The target is a LytTR family transcriptional regulator from Spirosoma.

Target sequence: MTFFFEQATVISTELLDCLPIRLYARNDSRQLCSPADIVCLEAEKNYCWVCLKDGQRLLTTKTLKHHHSQLPANWFVRLHRNCVVNRQFIEKIELADGSYRVDVTTGESFPVSRRRWREIRRQLLGNQAIKSRSIMASFR

Starting binder sequence: MTEEEVEAIARKVTARLKRLGVKDIDGPEGMREKDALYIFLKDASDEDYEIASRVLMEVAAAQ

Backbone model:
Amino acid sequence: MTFFFEQATVISTELLDCLPIRLYARNDSRQLCSPADIVCLEAEKNYCWVCLKDGQRLLTTKTLKHHHSQLPANWFVRLHRNCVVNRQFIEKIELADGSYRVDVTTGESFPVSRRRWREIRRQLLGNQAIKSRSIMASFR
Amino acid sequence: MTEEEVEAIARKVTARLKRLGVKDIDGPEGMREKDALYIFLKDASDEDYEIASRVLMEVAAAQ
Repeated sequence: MTFFFEQATVISTELLDCLPIRLYARNDSRQLCSPADIVCLEAEKNYCWVCLKDGQRLLTTKTLKHHHSQLPANWFVRLHRNCVVNRQFIEKIELADGSYRVDVTTGESFPVSRRRWREIRRQLLGNQAIKSRSIMASFR
Repeated sequence: MTEEEVEAIARKVTARLKRLGVKDIDGPEGMREKDALYIFLKDASDEDYEIASRVLMEVAAAQ
């Protein structure tokens, strides 16, 4: 089964400019970033990679949990213990080899925790998913 | 969001940060509060930044 997402709802850049986050990047610890530019967060031990829409990957001195707590909860979805994705960059979700994967517009693909799938589906597909003909077609 | 809505959020955040004792928030005369807040967040100490980040999230959640 494959779920396709419409182009993400345009989010006002003015709100995003008001809510910047400090990345704590190892090369520039005070670097600020708009949440709208963050594609994903990936845990590495006590550190976190922040992956930006321009292709940069920045190693930071804070944990995935720390960064996730400062980001808009309705945009940033935990896919598994080591990965958070920005839903605005999700292009599709597809079932492959018995598990779901999330594909983002930058070309990356992330596995979805089996235990988290029902909650993630509800978060990402909610009432929109119930109204979507593509989901109903998938069940036929 | 309109510029007015963003400015209103910035005003609420700035007022709360001042009540919490955070210093050096104000920008030059005539600067919009959202712009002054952005500059503050860019230059703040780690301690002041973490206070500000928490207030930002709380104010945003109340919207």

All structures and outcomes here were computed by a model rather than measured, and real binding may differ.

## Mutant 1

Glutamate 3 to serine came with leucine 41 to proline. Glu3 had no stable contact, while Leu41's backbone hydrogen-bonded to target Arg22.

The mutant badly underperformed the starting design in silico and could not be placed reliably. Proline lacks an amide hydrogen and may have distorted helix 2.

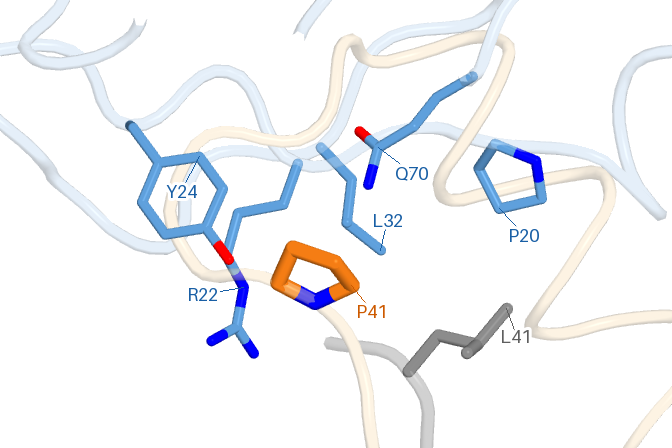
Leucine 41 to proline, overlaid on the earlier pose near target Pro20, Arg22 and Leu32, with the old side chain gray, the new orange and target residues blue. Dashes in these pictures mark polar contacts in a single prediction; a bond that most other predictions lack is treated as absent in the text.

## Mutant 2

The mutations were tyrosine 38 to glutamate and leucine 56 to glutamine. Tyr38 had rested on target Pro20 and Leu32, and Leu56 on target Leu19.

The predicted effect was negative. The binder shifted, and Glu38 kept only Pro20, while Gln56 stayed against Leu19. Polar groups probably suited these hydrophobic surfaces poorly, despite new contacts elsewhere.

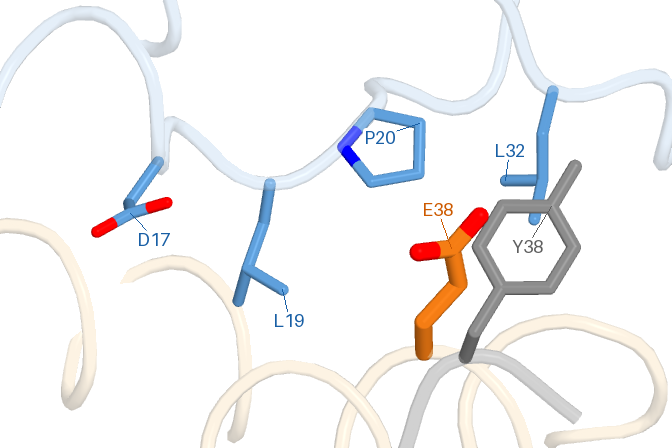
Tyrosine 38 to glutamate, near target Leu19, Pro20 and Leu32.

## Mutant 3

Glutamate 50 to leucine and serine 53 to glutamine altered helix 3. Both original residues hydrogen-bonded to target Gln70, and Glu50 also to target Tyr24.

This pair underperformed in silico. Both replacements only grazed the target, and the lost hydrogen bonds were the likely cost.

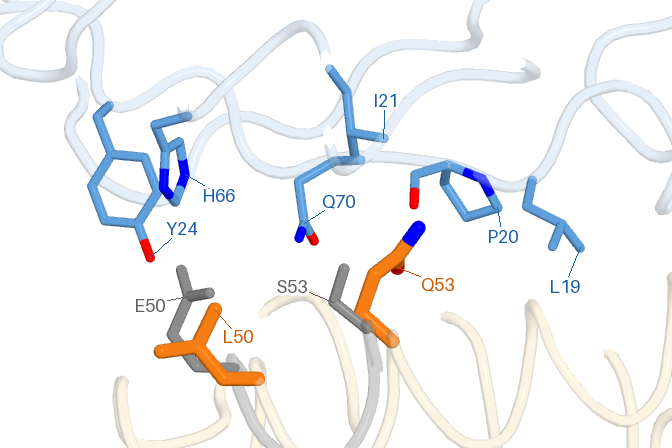
Glutamate 50 to leucine and serine 53 to glutamine, near target Tyr24, His66 and Gln70.

## Mutant 4

Threonine 2 to serine, glutamate 3 to asparagine, alanine 10 to valine and threonine 14 to glycine affected N-terminal residues with no lasting target contact.

The mutant outperformed the starting design in silico and became the running best. Val10 brushed target Cys18, and binder Met1, Lys34 and Leu41 gained packing on target Ser12, Cys18 and Leu32, respectively. The benefit may have been indirect, and no single mutation could be credited.

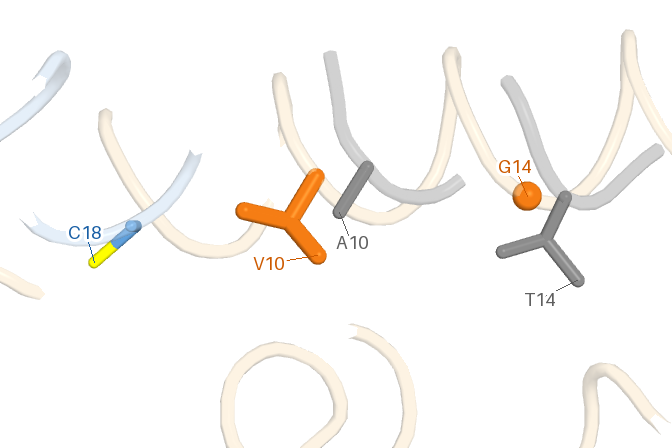
Alanine 10 to valine and threonine 14 to glycine, with target Cys18.

## Mutant 5

This mutant combined lysine 34 to arginine, leucine 41 to asparagine, aspartate 46 to methionine and leucine 56 to alanine. Lys34 had touched target Cys18, Leu41 target Pro20 and Leu32, and Leu56 target Leu19. Asp46 had formed a salt bridge with target Arg22.

The predicted effect was strongly negative, with no dependable pose. Removing a charge pair and two hydrophobic side chains plausibly cost too much.

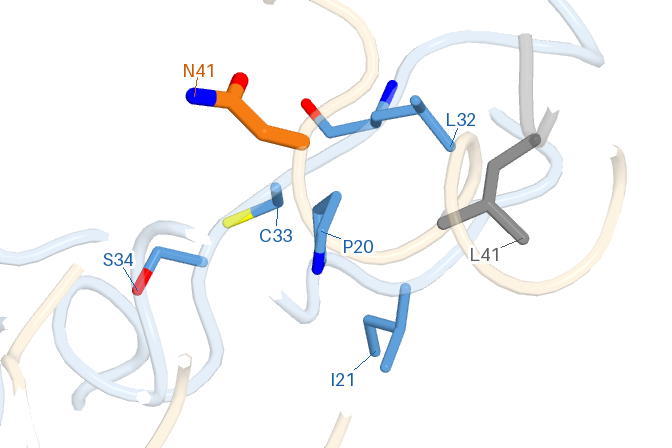
Leucine 41 to asparagine, overlaid on the earlier pose near target Pro20 and Leu32.

## Mutant 6

Leucine 41 to asparagine returned with alanine 44 to glutamine, aspartate 46 to glutamate and glutamine 63 to isoleucine. The original residues at 41, 44 and 46 all engaged target Arg22. Ala44's backbone also bonded to target Arg30, and Gln63 touched target Leu15.

In silico, the mutant greatly underperformed, and its placement was uncertain. Position 46 stayed acidic this time, so suspicion fell on the shared, polar Asn41, though it was never tested alone.

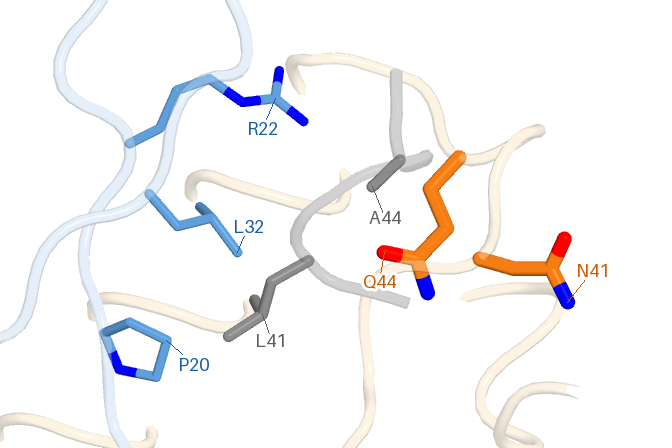
Leucine 41 to asparagine and alanine 44 to glutamine, overlaid on the earlier pose near target Pro20, Arg22 and Leu32.

## Mutant 7

The mutations were lysine 42 to glycine, aspartate 43 to proline, tyrosine 49 to phenylalanine and methionine 57 to lysine. Lys42 had paired with target Asp28, and Asp43's backbone with target Arg30. Tyr49 had lain against target Ile21, Arg22 and Tyr24, and Met57 against target Gln70, Leu71 and Pro72.

A large negative effect was predicted, and no convincing complex emerged. Adjacent glycine and proline may have unsettled the end of helix 2.

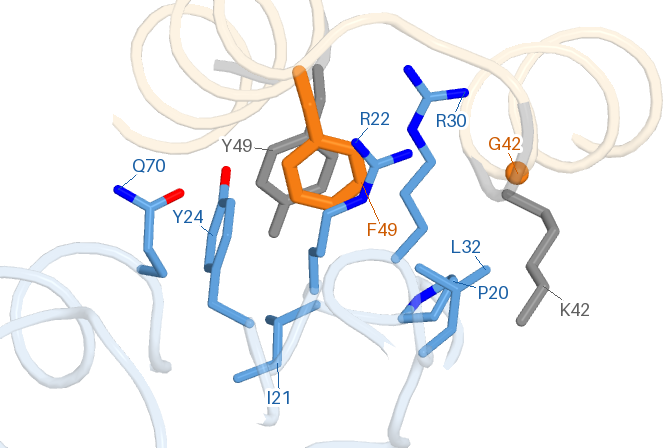
Tyrosine 49 to phenylalanine and lysine 42 to glycine, near target Arg22, Arg30 and Leu32.

## Mutant 8

Lysine 34 to proline accompanied tyrosine 49 to isoleucine, glutamate 50 to glutamine and alanine 60 to lysine. Lys34 had met target Cys18, and Ala60 had skimmed target Ile11 and Leu19. Tyr49 had hydrogen-bonded to target Arg22's backbone, and Glu50 to target Tyr24, His66 and Gln70.

The mutant underperformed by a wide margin in silico, lacking a trustworthy pose. A proline within helix 2 or the missing tyrosine could each have been responsible.

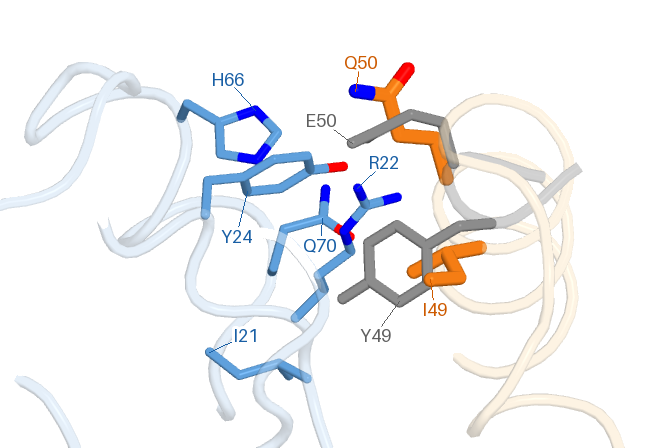
Tyrosine 49 to isoleucine and glutamate 50 to glutamine, near target Arg22, Tyr24 and Gln70.

## Mutant 9

Serine 53 to threonine and methionine 57 to isoleucine changed two residues that contacted target Gln70.

The predicted effect was sharply negative. The binder moved, Thr53 lost the hydrogen bond, and Ile57 kept Gln70 but not target Leu71 or Pro72. Both replacements branch close to the backbone, which may have hindered a snug fit.

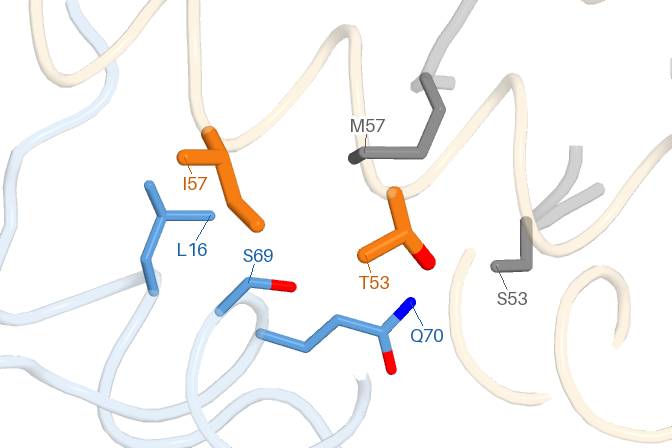
Methionine 57 to isoleucine and serine 53 to threonine near target Ser69 and Gln70, with the old binder overlaid on the new pose.

## Mutant 10

Methionine 1 to tyrosine, leucine 37 to arginine, leucine 41 to valine and alanine 61 to aspartate came together. Met1 had touched target Ser12 and Leu15, Leu37 had grazed target Cys18 and Leu19, and Leu41 had covered target Pro20 and Leu32. Ala61 had no steady partner.

This set severely underperformed in silico, with no credible placement. Shortening residue 41 and putting a charge at 37 may have spoiled the hydrophobic packing.

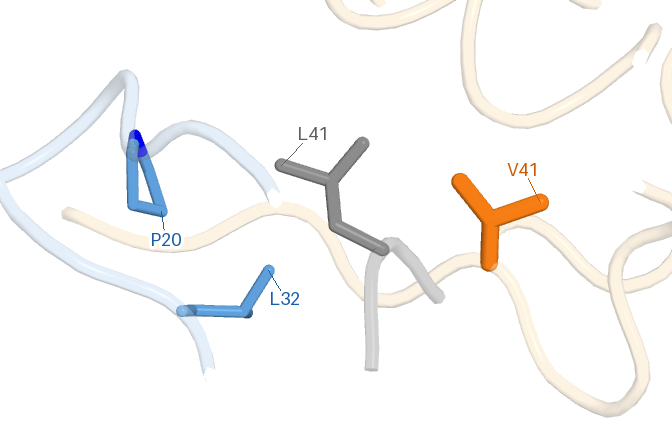
Leucine 41 to valine, overlaid on the earlier pose near target Pro20 and Leu32.

## Mutant 11

The mutations were leucine 41 to phenylalanine, tyrosine 49 to valine, serine 53 to histidine and leucine 56 to tyrosine. The original residues faced target Pro20, Arg22, Gln70 and Leu19, respectively.

The predicted effect was markedly negative. Phe41 and His53 both reached target Leu19, and Tyr56 hydrogen-bonded to target Leu15's backbone. However, Val49 retained only packing on Arg22, and binder Ala44 and Glu50 lost their bonds to target Arg30 and His66. The new contacts apparently did not compensate.

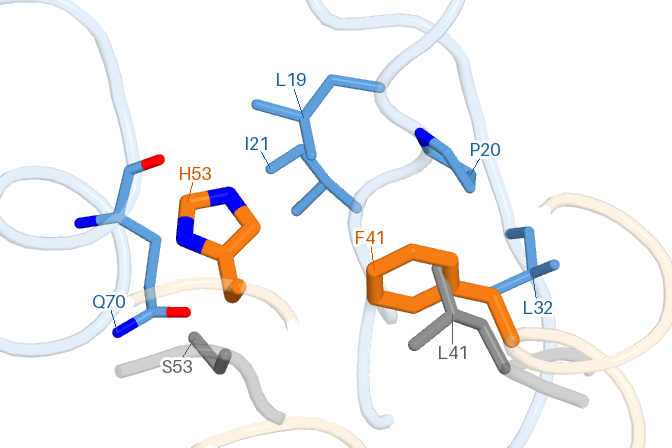
Leucine 41 to phenylalanine and serine 53 to histidine, near target Leu19, Pro20 and Gln70.

## Mutant 12

Serine 53 to aspartate was paired with glutamine 63 to leucine. Ser53 had packed against and hydrogen-bonded to target Gln70, while Gln63 had touched target Leu15.

The mutant heavily underperformed in silico. Asp53 kept the bond without the packing, Leu63 stayed on Leu15, and binder Met1, Val6 and Lys34 lost contacts. These changes did not clearly explain so large a drop.

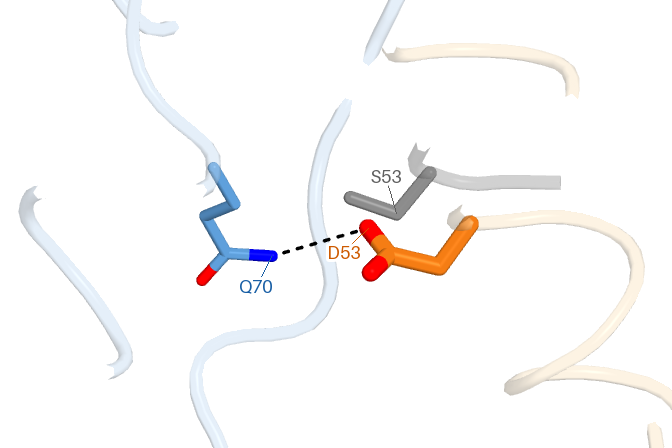
Serine 53 to aspartate, with target Gln70.

## Mutant 13

Lysine 42 to phenylalanine joined tyrosine 49 to phenylalanine. Lys42 had bridged to target Asp28 and touched target Leu32, and Tyr49 had bonded to target Arg22's backbone.

The prediction was strongly negative. Phe42 packed on target Arg30 and Leu32 and gained backbone hydrogen bonds, but the salt bridge vanished. Phe49 still packed on target Ile21 and Arg22 but lost the hydrogen bond, suggesting that tyrosine's hydroxyl mattered.

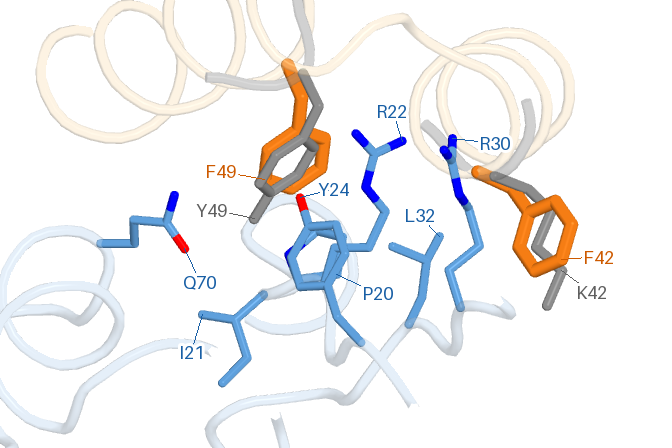
Tyrosine 49 to phenylalanine and lysine 42 to phenylalanine, near target Arg22, Arg30 and Leu32.

## Mutant 14

This mutant carried isoleucine 9 to valine, lysine 34 to leucine, leucine 37 to alanine and lysine 42 to proline. The original residues met target Leu15, Cys18, Leu19 (lightly) and Asp28, respectively.

It underperformed drastically in silico and had no well-defined pose. Proline in helix 2 was again a plausible cause.

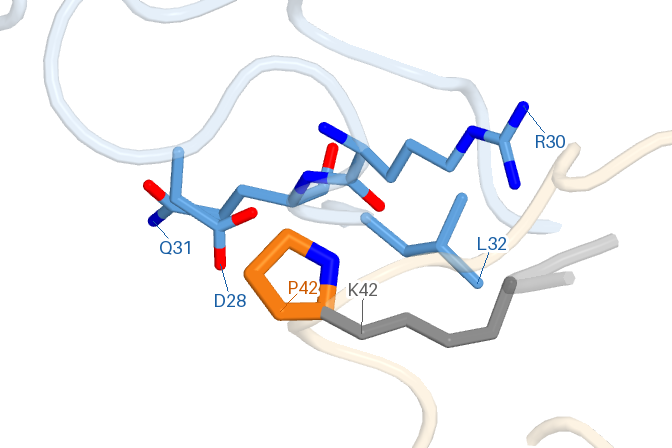
Lysine 42 to proline, overlaid on the earlier pose near target Asp28, Arg30 and Leu32.

## Mutant 15

Tyrosine 38 to phenylalanine, leucine 41 to methionine, lysine 42 to methionine and glutamate 50 to glutamine were combined. The first three original residues all touched target Leu32, while Glu50 bonded to target Tyr24, His66 and Gln70.

The predicted effect was large and negative. The binder shifted, with Phe38 losing target Pro20, Met41 losing Leu32, Met42 lacking the salt bridge and Gln50 merely brushing Tyr24. Individually conservative-looking changes probably added up.

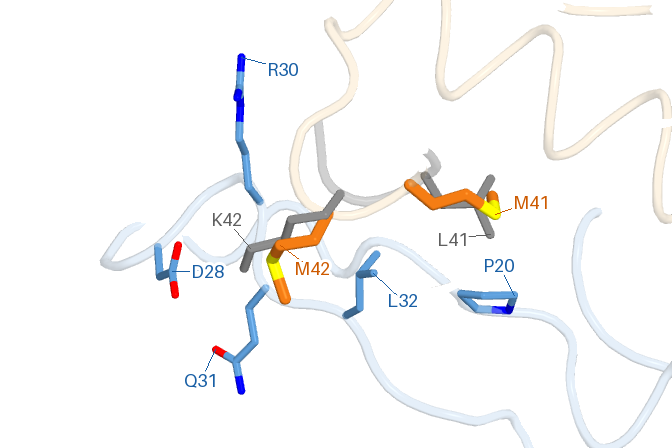
Leucine 41 to methionine and lysine 42 to methionine, near target Pro20, Asp28 and Leu32.

## Mutant 16

Asparagine 3 to glutamate and isoleucine 9 to phenylalanine altered helix 1. Asn3 had no regular contact, and Ile9 had packed on target Leu15.

The mutant outperformed the running best in silico and replaced it. Glu3 grazed target Glu14, while Phe9 spread across target Leu15, Cys18 and Leu19. The larger ring probably covered this hydrophobic patch better, although it was not tested alone and some packing elsewhere was lost.

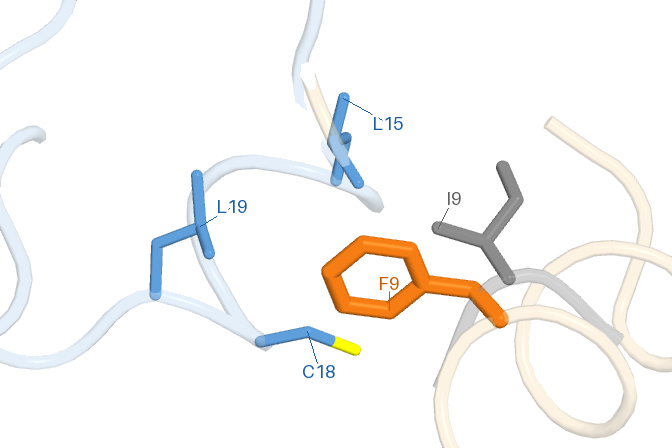
Isoleucine 9 to phenylalanine, near target Leu15, Cys18 and Leu19.

## Mutant 17

The mutations were methionine 31 to glutamine and alanine 44 to leucine. Met31 had no persistent contact, while Ala44's backbone bonded to target Arg22 and Arg30.

The predicted effect was positive, and both mutations were carried forward. Their own contacts were unchanged and did not explain the gain. Elsewhere, binder Leu17, Val22 and Ile25 reached target Leu15, Thr13 and Cys18, respectively, while Met1, Phe9 and Lys42 lost some packing.

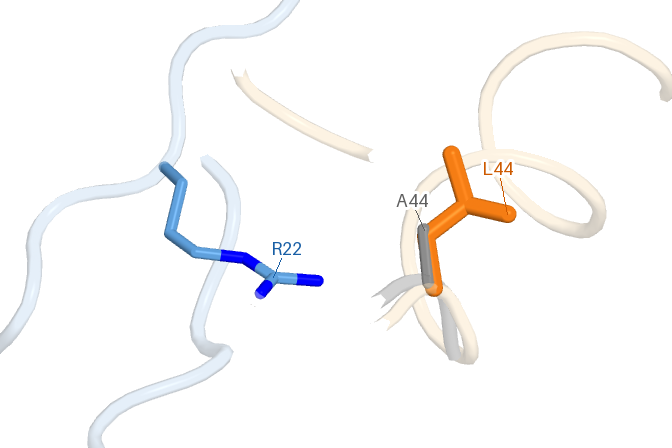
Alanine 44 to leucine, with target Arg22.

## What the predictions favored

Mutant 17 was the best overall. It far outperformed the starting design in silico and had a confidently predicted interface.

Final binder sequence: MSEEEVEAFVRKVGARLKRLGVKDIDGPEGQREKDALYIFLKDLSDEDYEIASRVLMEVAAAQ

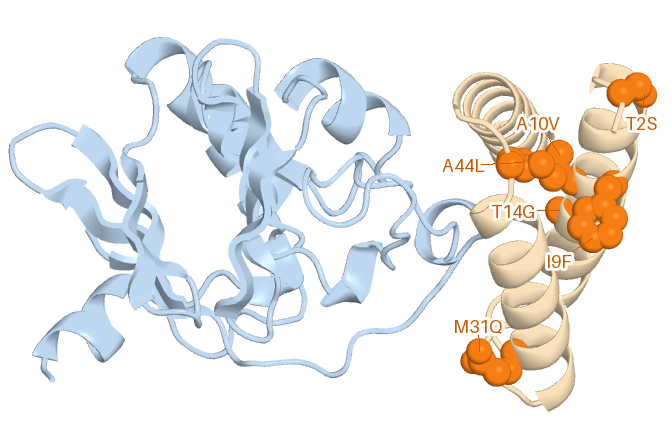
The final complex, with the target pale blue, the binder pale orange and side chains that differ from the start as orange spheres.

The predictions favored a binder that held target Arg22 and Arg30 through backbone hydrogen bonds from positions 41 to 44. Target Arg22 was also served by an acidic residue at 46 and a tyrosine at 49, offering both ring and hydroxyl. The polar patch of target Tyr24, His66 and Gln70 suited glutamate at 50 and a small serine at 53, with methionine at 57 alongside.

Hydrophobic packing was favored elsewhere: binder Tyr38 and Leu41 over target Leu32 and Pro20, Leu56 on target Leu19, and possibly an aromatic residue at 9 near target Leu15. Gains came with mutations around the edges that left the central side chains intact.

Because mutations always came in groups, individual preferences remained inferences. The predictions argued against proline in helix 2, polar residues on the hydrophobic patches, and replacing Leu41, Lys42, Tyr49, Glu50 or Ser53, even with similar side chains.